Biochemist: The target is a DUF7668 domain-containing protein from Pseudoalteromonas: MDAIKDIENEHPIASHWRPIIKRAVDAFSQNDFGLSTPIENIKPIPVDIALANKSYVSDYGEVLISLPEDTWETSCARWMGDYWQIIVDLFTENEGRSDLVLNGRVMVKNGNISLEIGLIYVP

The starting design is a 71-residue minibinder: SEEAAVREAERLLDEEGVTDPKIRKKAVKAAKRAVRQGNLDLLELVRYYKEFAENGGYPSAYRKRQFELFR

In silico complex, binder last:
């Protein structure tokens, strides 16, 4: 699935973005919301964003787990003119599919991806 | 109060015809969170979970609204 530049509609997450997003969520599942070890193609996460996400997940009362393939059936991206806004459905140990989502931005320049991690929250 | 929110959420779930125990449990948990955060629109919350139950997953209508907030 290639990225689609459609300012009007949401589309599935591009297939080559999925491993990058999975690596971020794997780190979060190990309580590393700041990505203490840098991940290729992911911008450093501001400390205040990392702390907010850690606190929100703690208050939610569940433990994040690695993203299963099922997330790609419901997670989506929308072209915003200069970047894609993404919303990724998160999974937790006791719930499986949870109410939590991760938002972020994907920018592509010369074929290179830059993922900007946003907030984890219940929409 | 959380107790009042739970009672109101369960009343609204019954009124909207939401019967799946897993969905009801999610909605009640969400109602408790909403009260702790100062959000009192329990009808919108219950309707969200009604759509979840009917669709077998996350409602696409909420996705469209979420993306409109980023414009």
């Amino acid at each position: 699935m290639d990225a689609i530049k459609d300012i009007e509609n949401e589309h599935p997450i591009a297939s080559h973005w999925r491993p990058i997003i999975k690596r971020a969520v794997d780190a979060f599942s190990q309580n590393d919301f700041g990505l203490s070890t840098p991940i290729e193609n992911i911008k450093p996460i501001p400390v205040d964003i990392a702390l907010a996400n850690k606190s929100y997940v703690s208050d939610y009362g569940e433990v994040l787990i690695s993203l299963p393939e099922d997330t790609w059936e419901t997670s989506c991206a929308r072209w915003m003119g200069d970047y894609w806004q993404i919303i990724v459905d998160l999974f937790t140990e006791n719930e499986g599919r949870s109410d939590l989502v991760l938002n972020g931005r994907v920018m592509v320049k010369n074929g290179n991806i830059s993922l900007e991690i946003g907030l984890i929250y219940v929409p | 109060s959380e107790e009042a929110a739970v009672r109101e959420a369960e009343r609204l779930l019954d009124e909207e015809g939401v019967t799946d125990p897993k969905i009801r449990k999610k909605a009640v948990k969400a109602a408790k969170r909403a009260v702790r955060q100062g959000n009192l629109d329990l009808l919108e919350l219950v309707r969200y979970y009604k759509e979840f139950a009917e669709n077998g997953g996350y409602p696409s209508a909420y996705r469209k609204r979420q993306f409109e907030l980023f414009r």

Where do they meet?

Structural biologist: The binder's fourth helix lies across target strands bearing C76, R78, Q85 and I87, while its second and third helices reach target E95, R97 and D99. All structures and binding effects here are computed predictions, not experimental findings.

Biochemist: Take R33E+F67I. Binder R33 forms a salt bridge with target D99, and F67 rests against target C76, R78 and I87. In which direction does this push predicted binding?

Structural biologist: Downward, with no reliable pose. Glutamate may repel D99, or the branched isoleucine may fit poorly.

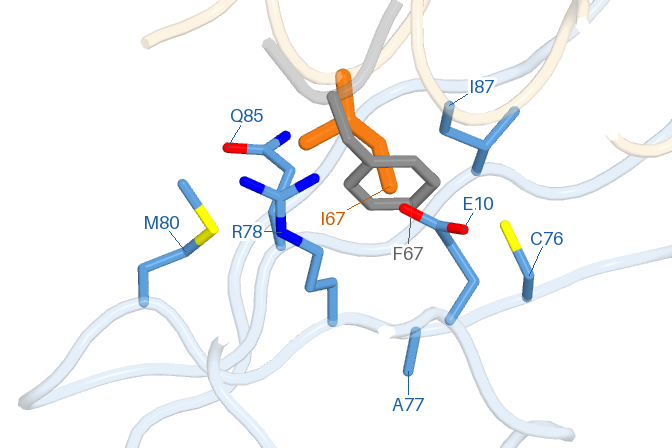
F67I near target C76, R78 and I87, with the old side chain gray, the new orange and target residues blue. Each close-up shows one of several predicted models, with close polar atoms joined by dashes; the text goes by what most predictions agree on, which may be fewer bonds.

Biochemist: K64R+F67L alters that same phenylalanine and the lysine paired with target E10. Should I expect binding to change?

Structural biologist: Yes, for the worse, and the placement is uncertain. Arginine keeps the charge, but either replacement could have an unsuitable shape.

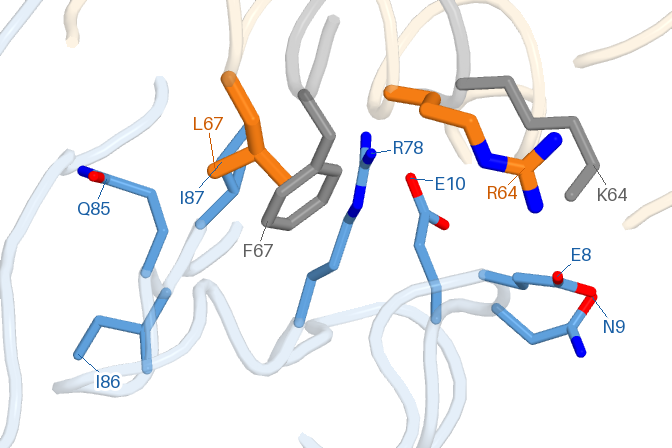
K64R+F67L near target E10, R78 and I87.

Biochemist: Binder R63 pairs with target D89, and F70 contacts target Q85, I87 and N103. Does R63H+F70L hurt?

Structural biologist: Yes, predicted binding suffers, and no convincing complex emerges. Histidine, shorter and mostly neutral, may give up the salt bridge.

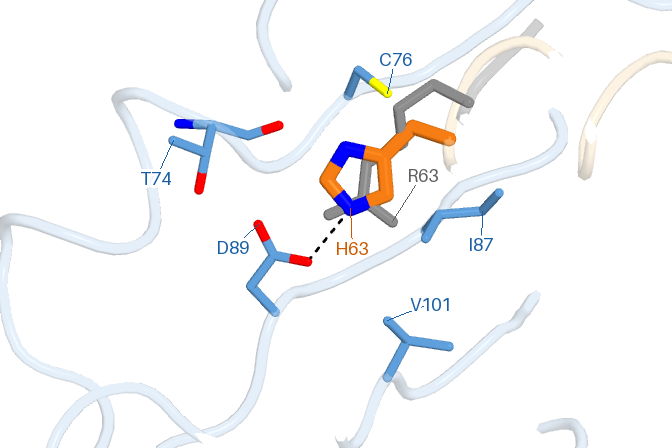
R63H near target C76 and D89.

Biochemist: Y58R+K64R replaces a loop tyrosine grazing target D89 and D99, plus the lysine at target E10. Keep, gain or lose binding?

Structural biologist: Likely lose, without a dependable pose, so contacts cannot explain it. Nearby acids are apparently no guarantee that arginine suits.

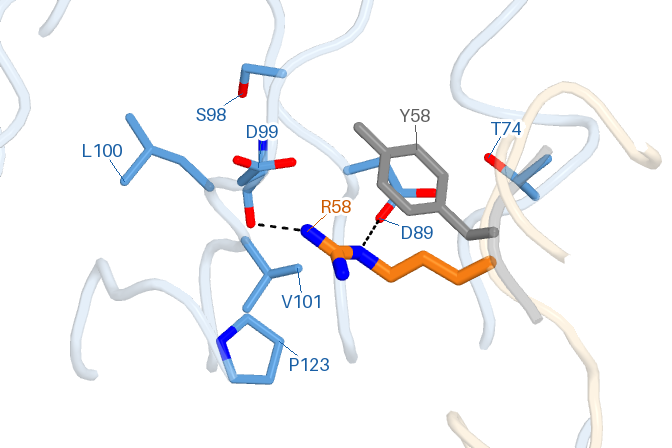
Y58R near target D89, D99 and V101.

Biochemist: Y58F+F70L changes that tyrosine and the phenylalanine over target I87. Improvement or regression?

Structural biologist: A large predicted improvement, and it becomes the current lead. F58 settles against target D89, D99, V101 and P123, while L70 keeps its predecessor's partners. Binder K29 gains contact with target Y60, though R33 loses its salt bridge. Dropping the hydroxyl may let the ring sit closer, but neither substitution is isolated.

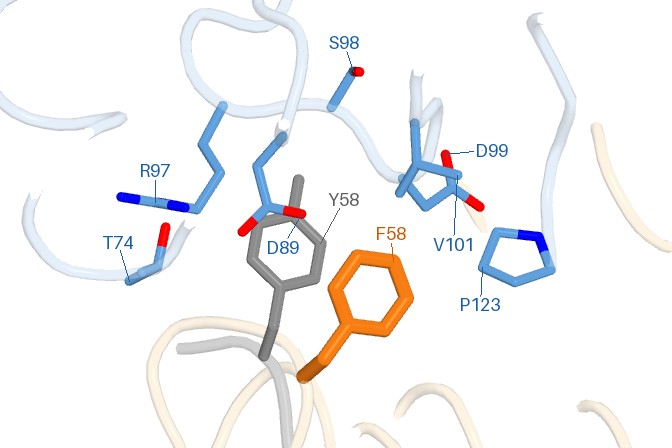
Y58F near target D99, V101 and P123.

Biochemist: K26F+F58L replaces that ring and a lysine bonding to target E95 and the R97 backbone. Weaker or stronger?

Structural biologist: Stronger, most likely, so both carry forward. F26 lies against target E95, S98 and D99, while binder K22 picks up backbone hydrogen bonds to target E95 and R97. L58 retains only target P123. Plausibly, the new ring covers surface while K22 takes over the polar role.

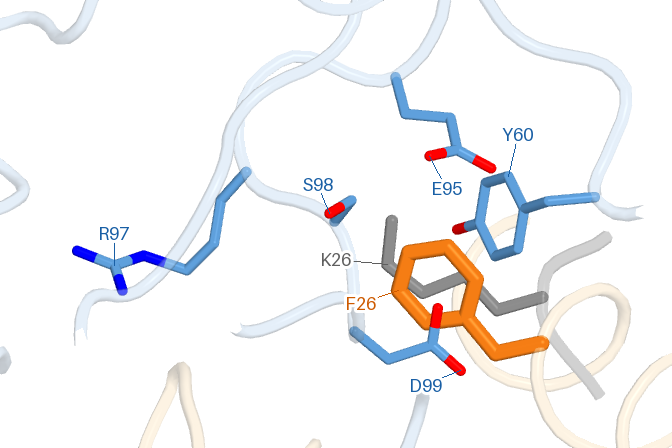
K26F near target E95, S98 and D99.

Biochemist: F26L+K29F changes the ring over target S98 and a lysine bonding to target E95 and the Y60 backbone. Which way does predicted binding move?

Structural biologist: Sharply down, leaving no trustworthy pose. Phenylalanine cannot make K29's polar bonds, and leucine may cover less than F26.

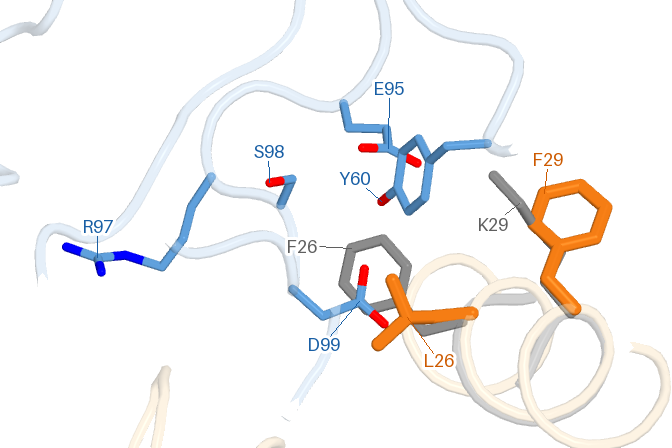
F26L+K29F laid onto the current lead's pose, near target Y60 and E95.

Biochemist: With L58I+F67M, the leucine touches target P123 and the phenylalanine spans the strands around target C76 and I87. Does binding stay intact or change?

Structural biologist: It is predicted to change for the better, making this the current lead. I58 stays on P123, and M67 keeps the ring's partners while adding target M80. A flexible, unbranched side chain may follow this surface better than isoleucine or leucine, though I58 could also contribute.

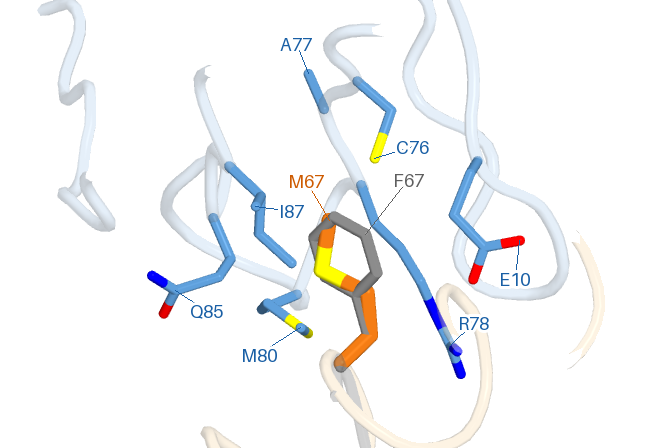
F67M near target C76, M80 and I87.

Biochemist: Binder G56 skims target R97, and R63 bonds to target D89 and the T74 backbone. Does G56D+R63K hurt?

Structural biologist: No, predicted binding is essentially unchanged, so the current lead stays. D56 remains marginal. K63 preserves both bonds and touches target C76 and I87, suggesting either long, positive side chain serves.

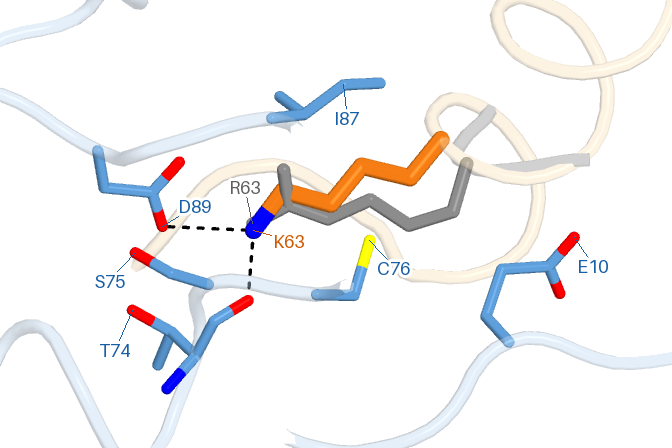
R63K near target T74 and D89.

Biochemist: Now R33Y+R71F. Binder R33 rests on target V122, and R71 sits near the like-charged target R78. Is this expected to keep, gain or lose binding?

Structural biologist: Likely to lose a great deal. Y33 finds no stable partner. F71 reaches target M80, but binder M67 loses that contact and K64 loses its salt bridge to target E10. Any relief from repulsion may be outweighed by disturbing the neighbors.

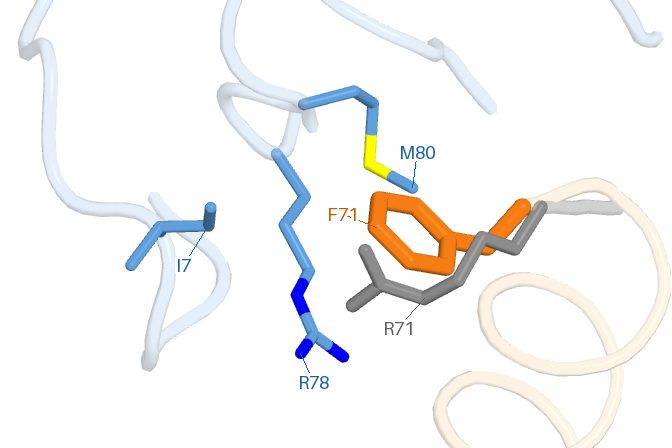
R71F near target R78 and M80.

Biochemist: F26K+M67R changes the residues lying on target S98 and on target C76 and I87. A step forward or back?

Structural biologist: A big predicted step back, with no credible placement. Arginine would bring positive charge onto a partly nonpolar patch beside target R78, and F26's packing goes too.

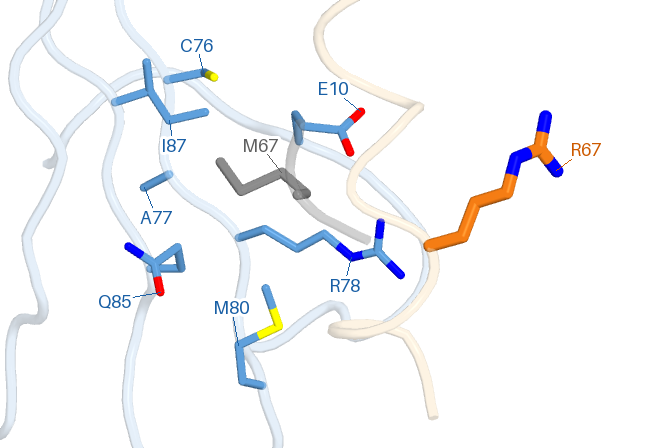
M67R laid onto the current lead's pose, near target R78 and I87.

Biochemist: And F26T+M67R, at those same contacts: weaker or stronger?

Structural biologist: Much weaker, most likely, again without a settled pose. The shared arginine is suspect, but both variants also remove F26.

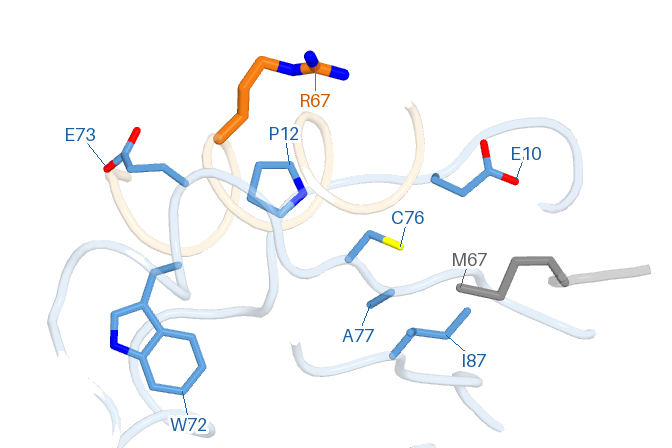
M67R laid onto the current lead's pose, near target E10 and C76.

Biochemist: F52N+R71Q replaces a phenylalanine against target D99 and the arginine near target R78. Where does predicted binding go?

Structural biologist: Steeply downward, and the pose is unreliable. Small, polar asparagine may forfeit packing at the interface or within the binder, though Q71 could share the blame.

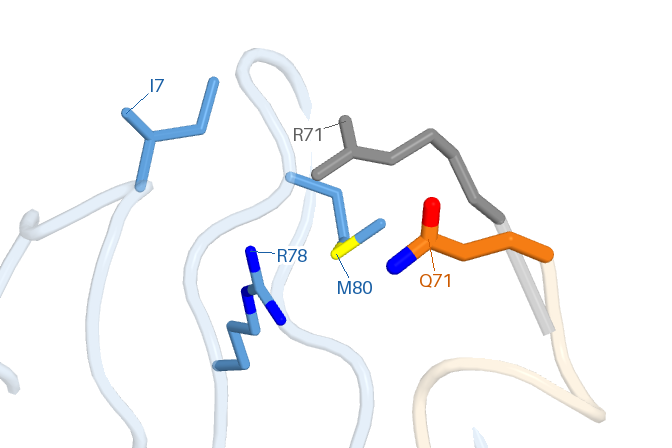
R71Q near target R78 and M80.

Biochemist: F26N+M67Y revisits the residues on target S98 and the strands. Should I expect a change?

Structural biologist: Yes, much for the worse, with no firm placement. Asparagine offers little nonpolar surface, and since phenylalanine is accommodated at 67, tyrosine's hydroxyl might be awkward there.

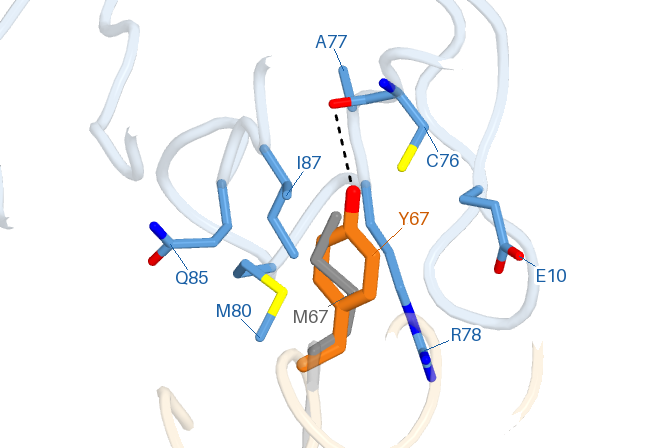
M67Y near target C76, M80 and I87.

Biochemist: Binder R33 touches target V122, and L70 touches target Q85 and I87. Does R33F+L70F hurt?

Structural biologist: Yes, the predicted loss is large. F33 makes no lasting contact, and F70 trades I87 for target N103. Leucine may fit the strands better, while a ring at 33 may lack arginine's reach.

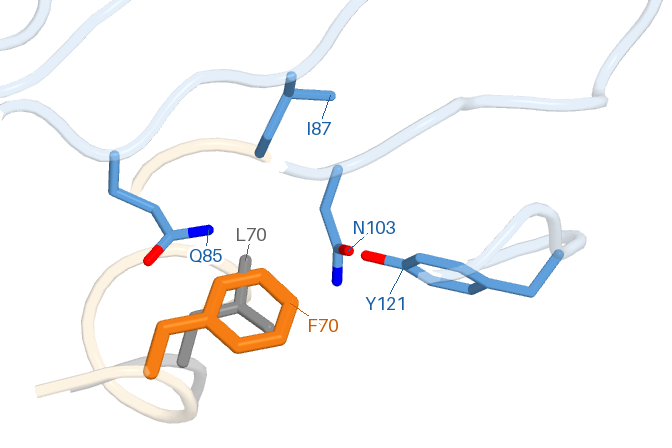
L70F near target Q85, I87 and N103.

Biochemist: F26Y+R71F alters the ring on target E95, S98 and D99, and the arginine beside target R78. Keep, gain or lose?

Structural biologist: Likely to lose heavily. Y26 keeps those contacts and adds a hydrogen bond to the target R97 backbone. But F71 again takes target M80 from M67, and binder K64 and E68 lose their salt bridges. That repetition points toward F71, without proving it.

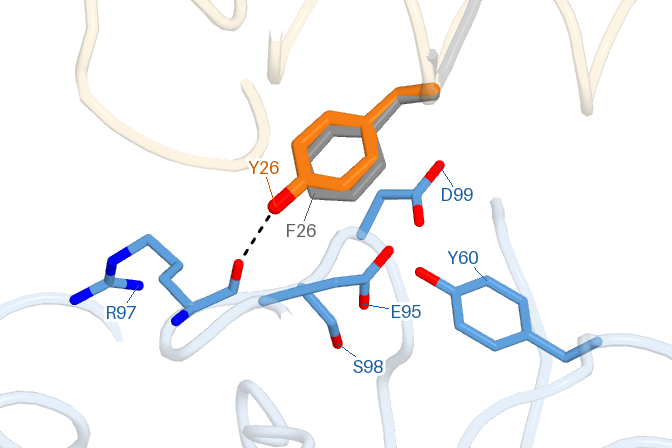
F26Y near target E95, R97 and D99.

Biochemist: Which design is best overall?

Structural biologist: The one carrying K26F+Y58I+F67M+F70L, predicted to bind far better than the start, with a confidently modelled interface: SEEAAVREAERLLDEEGVTDPKIRKFAVKAAKRAVRQGNLDLLELVRYYKEFAENGGIPSAYRKRQMELLR

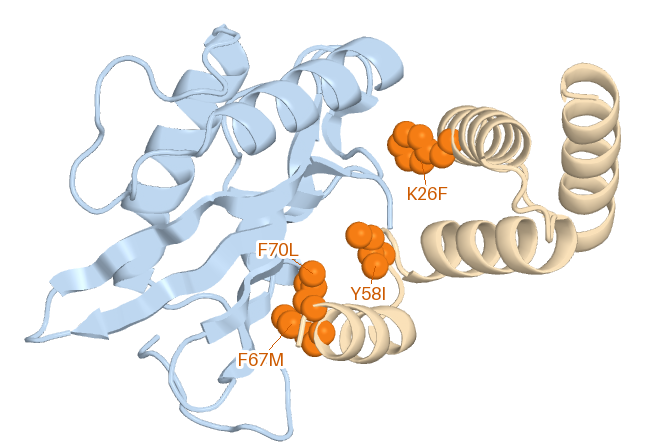
The final complex, with the target pale blue, the binder pale orange and side chains differing from the start as orange spheres.

Biochemist: So what does this target want?

Structural biologist: The predictions favor nonpolar packing surrounded by polar bonds. On the binder, that means methionine at 67 and leucine at 70 over the strands around target I87, phenylalanine at 26 and 52 by target D99, and a nonpolar residue such as isoleucine at 58 on target P123.

Around these, the best design keeps binder K22 and K29 at target E95, Y49 at D99, K64 at E10 and E68 at R78. Position 63 takes arginine or lysine for target D89.

The predictions disfavor charged, branched or hydroxyl-bearing residues at 67, arginine at 58 or 64, and replacing F26, K29, R33, F52 or R71. Since substitutions always come in pairs, each single-position preference remains an inference.